Side-chain swaps in an antibody Fv against glutaredoxin

The target is a bacterial glutaredoxin: MVSVVLYSRPGCGLCDEARAVIVAERARMPFAFEEIDISGDDALELAFGIRIPVVVVDGSEAFEIAVEPRAFADAVRR

The starting Fv, with heavy (H:) and light (L:) chains each numbered sequentially: VH: QITLKESGPTLVKPTQTLTLTCTFSGFSLSTGRPKVSWIRQPPGKALEWLALINGNGATHNNPSLKSRLTVTKDTSKNQVVLTMTNMDPVDTATYYCARIYSQNILDYWGQGTLVTVSS VL: DIQMTQSPSSLSTSVGDRVTITCRASQGIALLLAWYQQKPGKAPKLLIYEAFMLQSGVASRFSGSGSGTDFTFTISSLQPEDVATYFCQQNFRTPFTFGQGTKLEIK

This is the structural model for those sequences.
């Protein structure tokens, strides 16, 4: 089963949009999904803070900033 | 069995600071690192989300109340604490704590505690 | 803020009847909506998340549907223990907002 991780922060509008894309695709085809709030974690803030939302598919960073629905669907189908 | 219970004063005077404690059973804040929200419901009105605290202790407050709210946690006591400053009669409500399960879903709620703000 | 409007505000019907409650968001929230049940004097209970996903341990007579702005909660055959207030909540964007609730009673 494909694994998807979304790195985000509350109040991030682009992160909210990314979550909506991920949940919509998961309704069509099941995959594991975890959202990680980077707030208050120095290592995560350093790694992702200016690039959120960051979407990792099966351990590889696949998207940052914008998550286009068709591109995301293609990424989890592989 | 997972349960949450709110405790604290039921009567507060205007301008005072409210402190409410949420105590957990059936899971540990030190293991699993759960996320917790505070929610309130004024009599006859809709529920209002107040704040959350995530697994690493970072907090996010409803912007309408942001400077009035502080949320902390004490993992040794299995507790989350809400502090709300400068209480006013409009803040009279039943206050709930709830566990956040994935994507801000509130899967377990406490039974709530009514806080009345009156002189 | 995203406003959530429930309809109806109260409902009285008979055991065995089909119950339908609607929830409308002031802007699109995709599938990011939950339904809760609260019986008098009790804690709220999660019934449905992501618009249609039934929470573990929840009876199959409860269901949800919809996406975007218009959502429906259904009880296929009303039981006496279903007397409660039902709320929707969007969890798309902070502040997370709730509908005003629908009070369900039995005739």
């Amino acid at each position: 089963m494909v694994s998807v991780v979304l790195y985000s922060r509350p109040g991030c509008g682009l992160c909210d949009e990314a979550r909506a894309v991920i949940v919509a695709e998961r309704a069509r085809m099941p995959f594991a999904f975890e959202e990680i709030d980077i707030s208050g974690d120095d290592a995560l803030e350093l790694a992702f803070g200016i690039r959120i939302p960051v979407v990792v598919v099966d351990g590889s960073e696949a998207f940052e900033i914008a998550v286009e629905p068709r591109a995301f669907a293609d990424a989890v189908r592989r | 069995q997972i349960t949450l219970k709110e405790s604290g004063p039921t009567l507060v005077k205007p301008t005072q600071t409210l402190t409410l404690t949420c105590t957990f059973s059936g899971f540990s804040l030190s293991t699993g690192r759960p996320k917790v929200s505070w929610i309130r419901q004024p009599p006859g009105k809709a529920l209002e989300w107040l704040a959350l605290i995530n697994g690493n202790g970072a907090t996010h407050n409803n912007p309408s109340l942001k400077s009035r709210l502080t949320v902390t946690k004490d993992t040794s006591k299995n507790q989350v604490v809400l502090t709300m400053t400068n209480m006013d009669p409009v803040d009279t409500a039943t206050y709930y704590c709830a566990r956040i399960y994935s994507q801000n879903i509130l899967d377990y709620w406490g039974q709530g505690t009514l806080v009345t703000v009156s002189s | 803020d995203i406003q959530m409007t429930q309809s109806p505000s109260s409902l009285s019907t008979s055991v065995g009847d089909r119950v339908t409650i609607t929830c409308r968001a002031s802007q699109g929230i995709a599938l990011l909506l939950a339904w809760y049940q609260q019986k008098p004097g009790k804690a709220p209970k999660l019934l449905i998340y992501e618009a249609f996903m039934l929470q573990s341990g929840v009876a199959s007579r409860f269901s949800g549907s919809g996406s975007g702005t218009d959502f429906t909660f259904t009880i296929s055959s009303l039981q006496p223990e279903d007397v409660a207030t039902y709320f929707c909540q969007q969890n798309f964007r902070t502040p997370f907002t709730f509908g005003q609730g629908t009070k369900l009673e039995i005739k």

Nothing here is measured: all structures and outcomes are computed predictions.

Problem 1. H:A58 rests on target S39, H:H60 touches P10 and hydrogen-bonds to D37, and L:F92 lies against D16 and A20, its backbone bonding to R19. Quick check on H:A58G, H:H60E and L:F92L together: predicted gain, loss, or wash?

Solution. A large loss, so the start remains the running best. No reliable binding pose emerges. Glutamate may repel target D37, and leucine may cover too little surface, but neither swap is isolated.

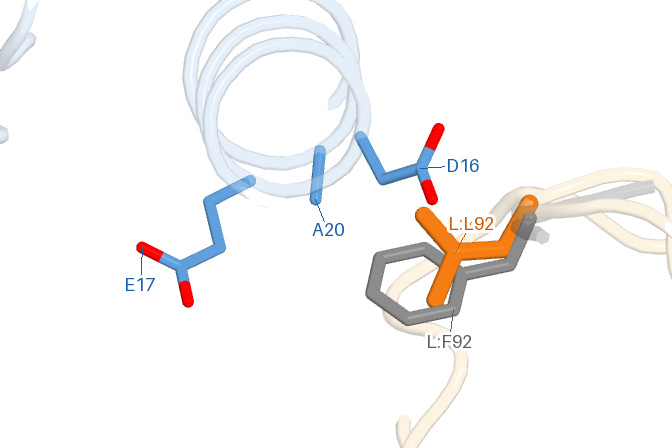
L:F92L is shown with the old side chain gray, the new one orange, and target D16, E17 and A20 blue. The close-ups each come from a single predicted structure, whose polar contacts are dashed; the description keeps to bonds found in a majority of the models.

Problem 2. H:S30 has no stable target contact. Would you say H:S30T pushes predicted affinity up or down?

Solution. Neither direction, it seems, and the swap is dropped. H:N54 gains packing on target D37, but threonine itself stays unengaged, which probably makes its extra methyl irrelevant.

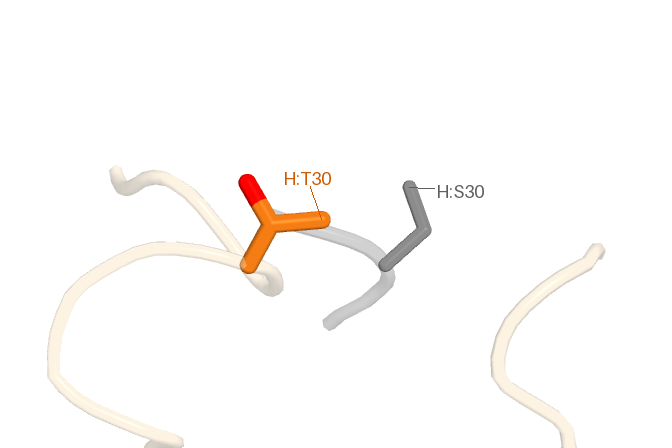
H:S30T is shown with the old binder overlaid on the new pose and no target residue near enough to draw.

Problem 3. L:F96 also lacks a steady target contact. Comment on whether L:F96W favours or disfavours predicted binding.

Solution. It favours predicted binding and enters the running best. Tryptophan makes no steady contact either, but H:N54 and H:Q103 gain hydrogen bonds to the backbones of target S39 and E35 respectively, and H:Q103 packs against E35. The bonds from H:H60 to target D37 and L:F92 to R19 disappear. The larger ring may reposition neighbouring loops.

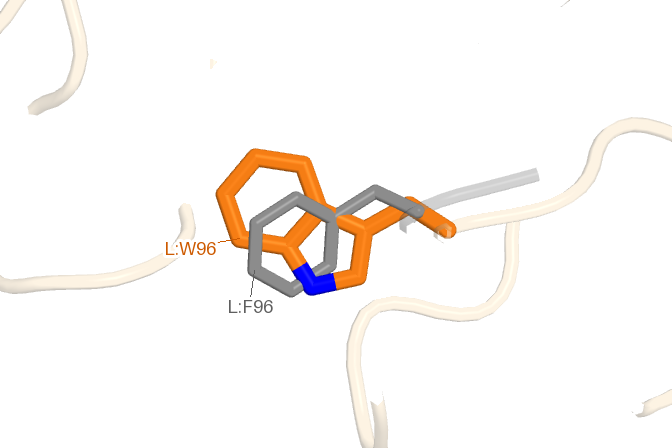
L:F96W is shown with no target residue near enough to draw.

Problem 4. H:L52 grazes target P10, H:N54 hydrogen-bonds to D37 and the S39 backbone, and H:A58 touches S39. Are H:L52I, H:N54Q and H:A58N together a predicted gain, loss, or wash?

Solution. A loss, so none is kept. H:I52 leaves target P10, H:Q54 loses the D37 hydrogen bond, and H:N58 still touches S39. Contacts from H:N56 to target G40 and H:Q103 to E35 also go. Glutamine may be too long here, though any of the swaps could be responsible.

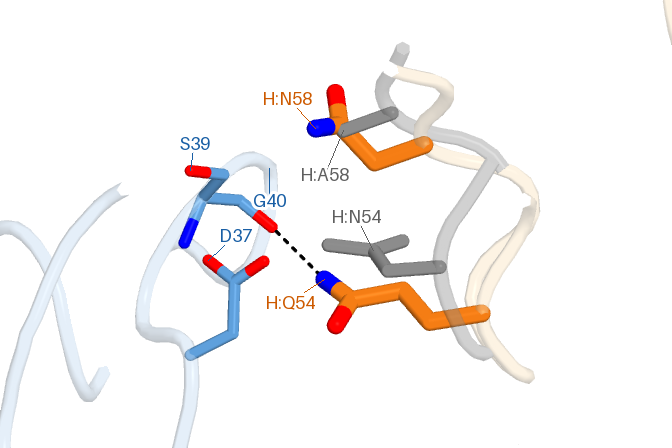
H:N54Q and H:A58N are shown with target D37, S39 and G40.

Problem 5. L:F92 now sits against target D16, E17 and A20. In your opinion, does L:F92W push predicted affinity up or down?

Solution. Far down, and phenylalanine stays. The variant has no dependable pose from which to read contacts. The bulkier indole plausibly cannot fit against this target helix.

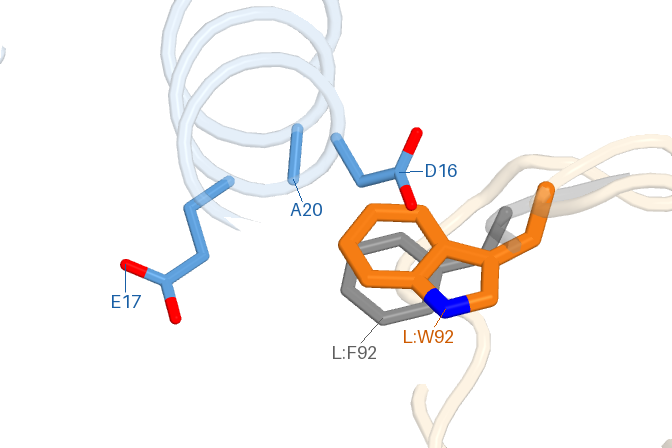
L:F92W is shown with target D16, E17 and A20.

Problem 6. L:F52 leans on target A27. Does L:F52M favour or disfavour modelled binding?

Solution. It does neither and is not kept. Methionine only brushes target A27, suggesting that this contact contributes little.

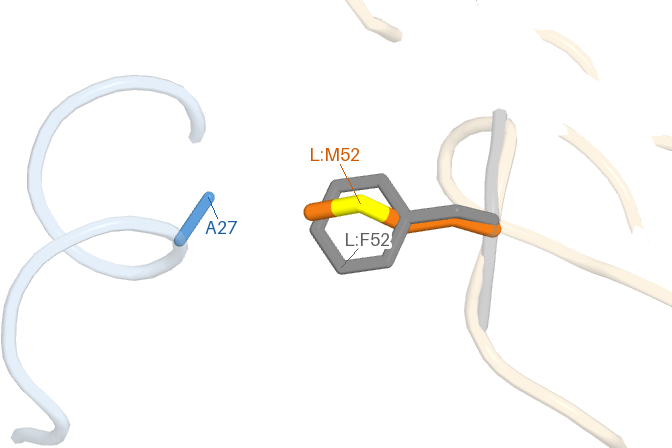
L:F52M is shown with target A27.

Problem 7. L:L32 covers target R19, A20 and V23, L:E50 touches V23, and L:F92 meets D16, E17 and A20. Quick check on L:L32Y, L:E50D and L:F92S together: predicted gain, loss, or wash?

Solution. A large loss, leaving the running best unchanged. The Fv cannot be placed with confidence. Removing the L:F92 ring is a likely cause, given the other variants there, but a crowding tyrosine or shorter acid could contribute.

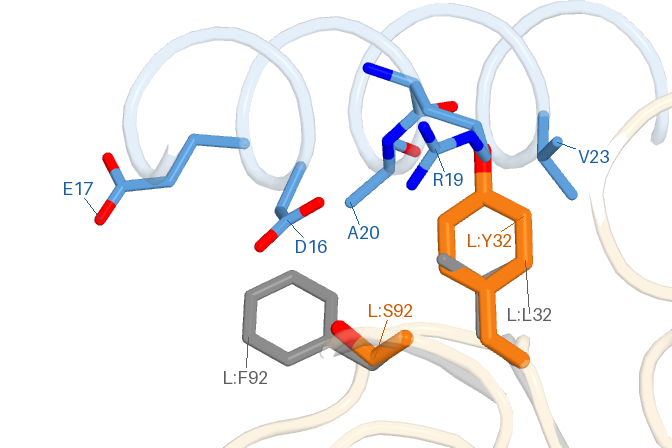
L:L32Y and L:F92S are overlaid on the earlier design's pose, with target D16, E17, R19, A20 and V23.

Problem 8. H:Y101 makes no lasting target contact. Do you expect H:Y101N to push affinity up or down?

Solution. Up, in the prediction, giving a new running best. Asparagine makes no lasting contact either, but H:S102 now touches target E34 and pairs backbone to backbone with E35, while H:H60 regains its D37 bond. H:Q103 releases target E35, and L:R93 loses a bond to the G13 backbone. A smaller residue may let the loop settle along the target strand.

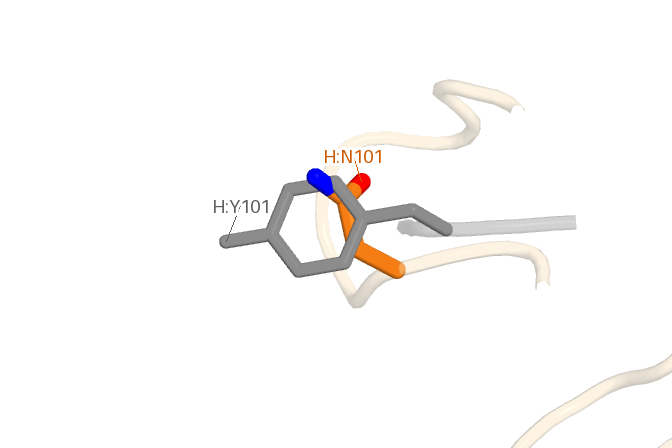
H:Y101N is shown with no target residue near enough to draw.

Problem 9. L:F52 still rests on target A27. Comment on whether L:F52T favours or disfavours predicted binding.

Solution. It does neither and is set aside. Threonine has no stable target contact, so, as with methionine, the ring appears dispensable.

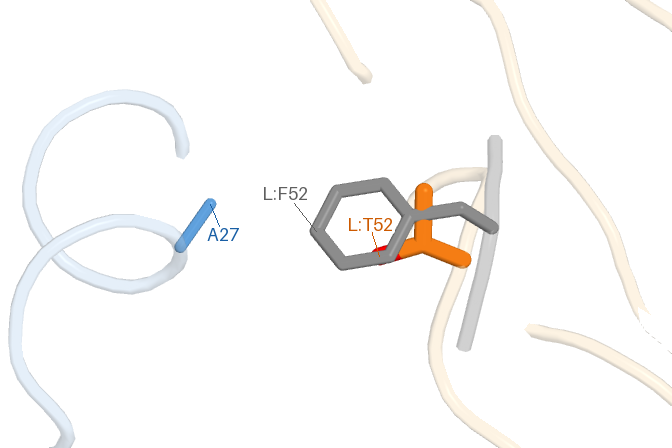
L:F52T is shown with target A27.

Problem 10. H:N56 hydrogen-bonds to the target S39 backbone and touches G40 and D41, while H:P34 and H:L106 have no steady target partners. Are H:P34D, H:N56F and H:L106I together a predicted gain, loss, or wash?

Solution. A gain, and all three join the running best. H:F56 gives up the hydrogen bond but spreads across target G40, D41 and L44. H:D34 and H:I106 remain unengaged. H:G32 gains a backbone pairing with target D37, and H:R33 a salt bridge to E34, while hydrogen bonds from H:H60 to D37, H:N104 to E35 and L:F92 to R19 are lost. Covering hydrophobic L44 may help, as may freeing the loop from proline, but the credit cannot be divided.

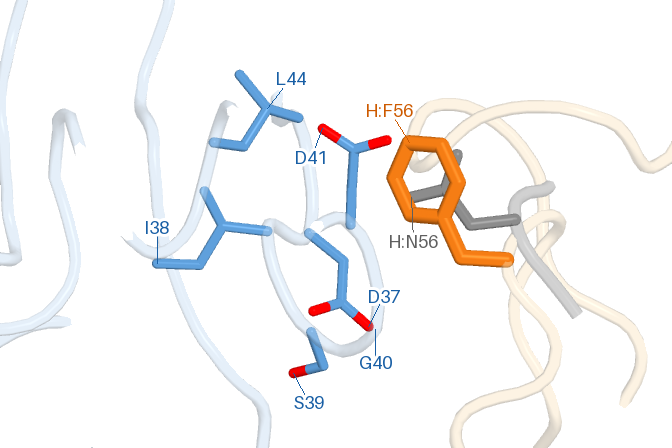
H:N56F is shown with target D37, I38, S39, G40, D41 and L44.

Problem 11. H:N54 packs against target D37 and hydrogen-bonds to it and the S39 backbone. Would you say H:N54H pushes predicted affinity up or down?

Solution. Sharply down, so asparagine stays. Histidine keeps both bonds and adds packing on target S39, while H:K35 loses touch with D37. These contacts hardly explain so large a fall. Taken with the glutamine variant, it suggests little tolerance for larger side chains.

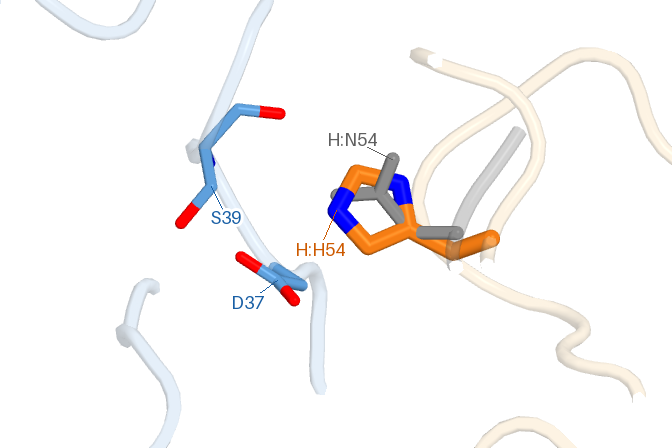
H:N54H is shown with target D37 and S39.

Problem 12. H:Q103 lies against target F33 and hydrogen-bonds to its backbone. Does H:Q103N favour or disfavour modelled binding?

Solution. It does neither, and glutamine stays. Asparagine keeps the backbone bond, loses the packing and adds a hydrogen bond to target R26, possibly an even trade.

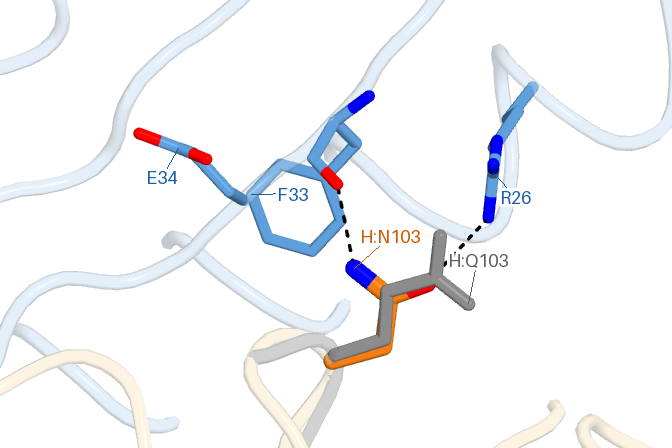
H:Q103N is shown with target R26, F33 and E34.

Problem 13. H:S102 pairs backbone to backbone with target E35. Quick check on H:S102R: predicted gain, loss, or wash?

Solution. A wash, so serine stays. The pairing persists and H:N104 gains packing on target E35, but arginine forms no salt bridge. A backbone contact probably depends little on the side chain.

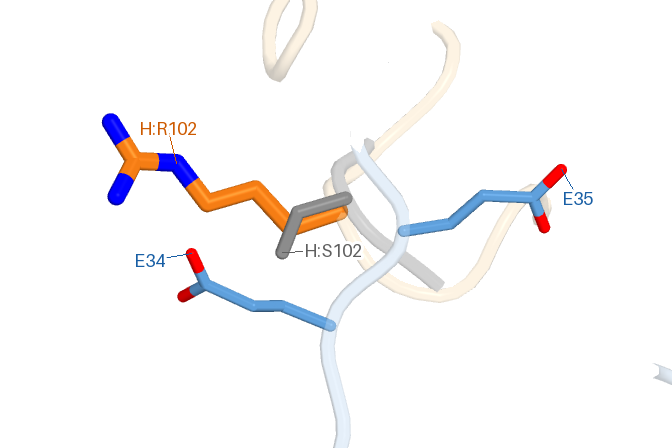
H:S102R is shown with target E34 and E35.

Problem 14. H:R33 touches target E34 and I36, forming a salt bridge with E34. In your opinion, does H:R33K push predicted affinity up or down?

Solution. Neither direction, it seems, and arginine stays. Lysine reproduces those contacts, so either long, positive side chain apparently serves.

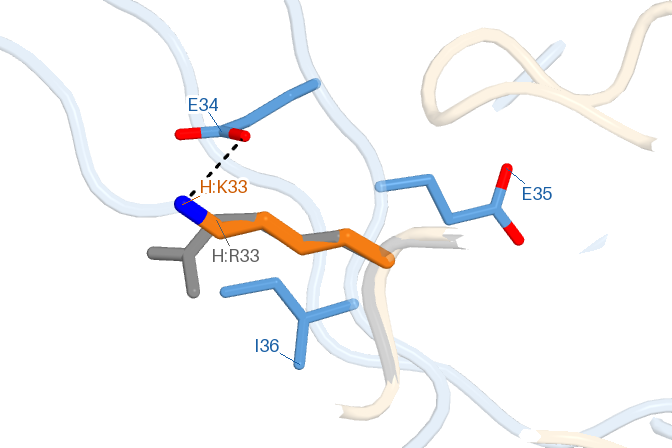
H:R33K is shown with target E34, E35 and I36.

Problem 15. L:L32 nestles against target R19, A20 and V23. Comment on whether L:L32M favours or disfavours predicted binding.

Solution. It does neither and is not kept. Methionine holds target R19 and V23 but loses A20. Similar hydrophobic bulk seems sufficient.

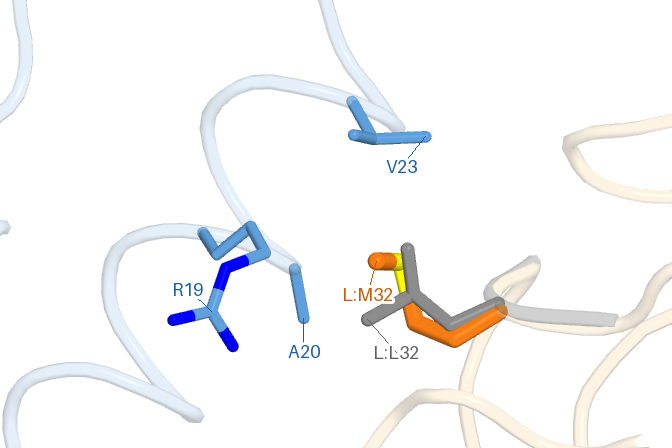
L:L32M is shown with target R19, A20 and V23.

The overall best, predicted to be far better than the start, carries L:F96W, H:Y101N, H:P34D, H:N56F and H:L106I: VH: QITLKESGPTLVKPTQTLTLTCTFSGFSLSTGRDKVSWIRQPPGKALEWLALINGFGATHNNPSLKSRLTVTKDTSKNQVVLTMTNMDPVDTATYYCARINSQNIIDYWGQGTLVTVSS VL: DIQMTQSPSSLSTSVGDRVTITCRASQGIALLLAWYQQKPGKAPKLLIYEAFMLQSGVASRFSGSGSGTDFTFTISSLQPEDVATYFCQQNFRTPWTFGQGTKLEIK

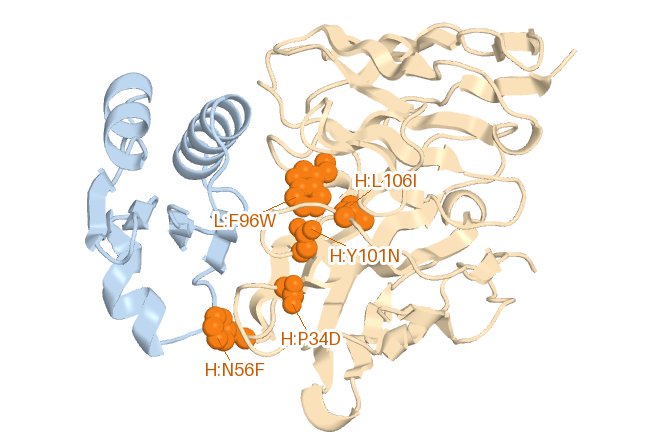
The whole final complex shows the target in pale blue, the binder in pale orange, and side chains differing from the start as orange spheres.

Against the target helix bearing A20 and V23, the predictions favour hydrophobic packing: phenylalanine at L:92 and leucine or methionine at L:32. Salt bridges flank this patch, from L:R93 to target D16 and E17 and from L:E50 to R26. L:52 tolerates varied side chains.

Along the target strand and the residues after it, they favour backbone pairing at H:32 and H:102, a positive charge at H:33, a compact asparagine at H:54 and either amide at H:103. Phenylalanine at H:56, reaching target L44, is supported only together with H:D34 and H:I106. Tryptophan at L:96 and asparagine at H:101 appear to help indirectly. Above all, the predictions argue against replacing L:F92 or enlarging H:N54.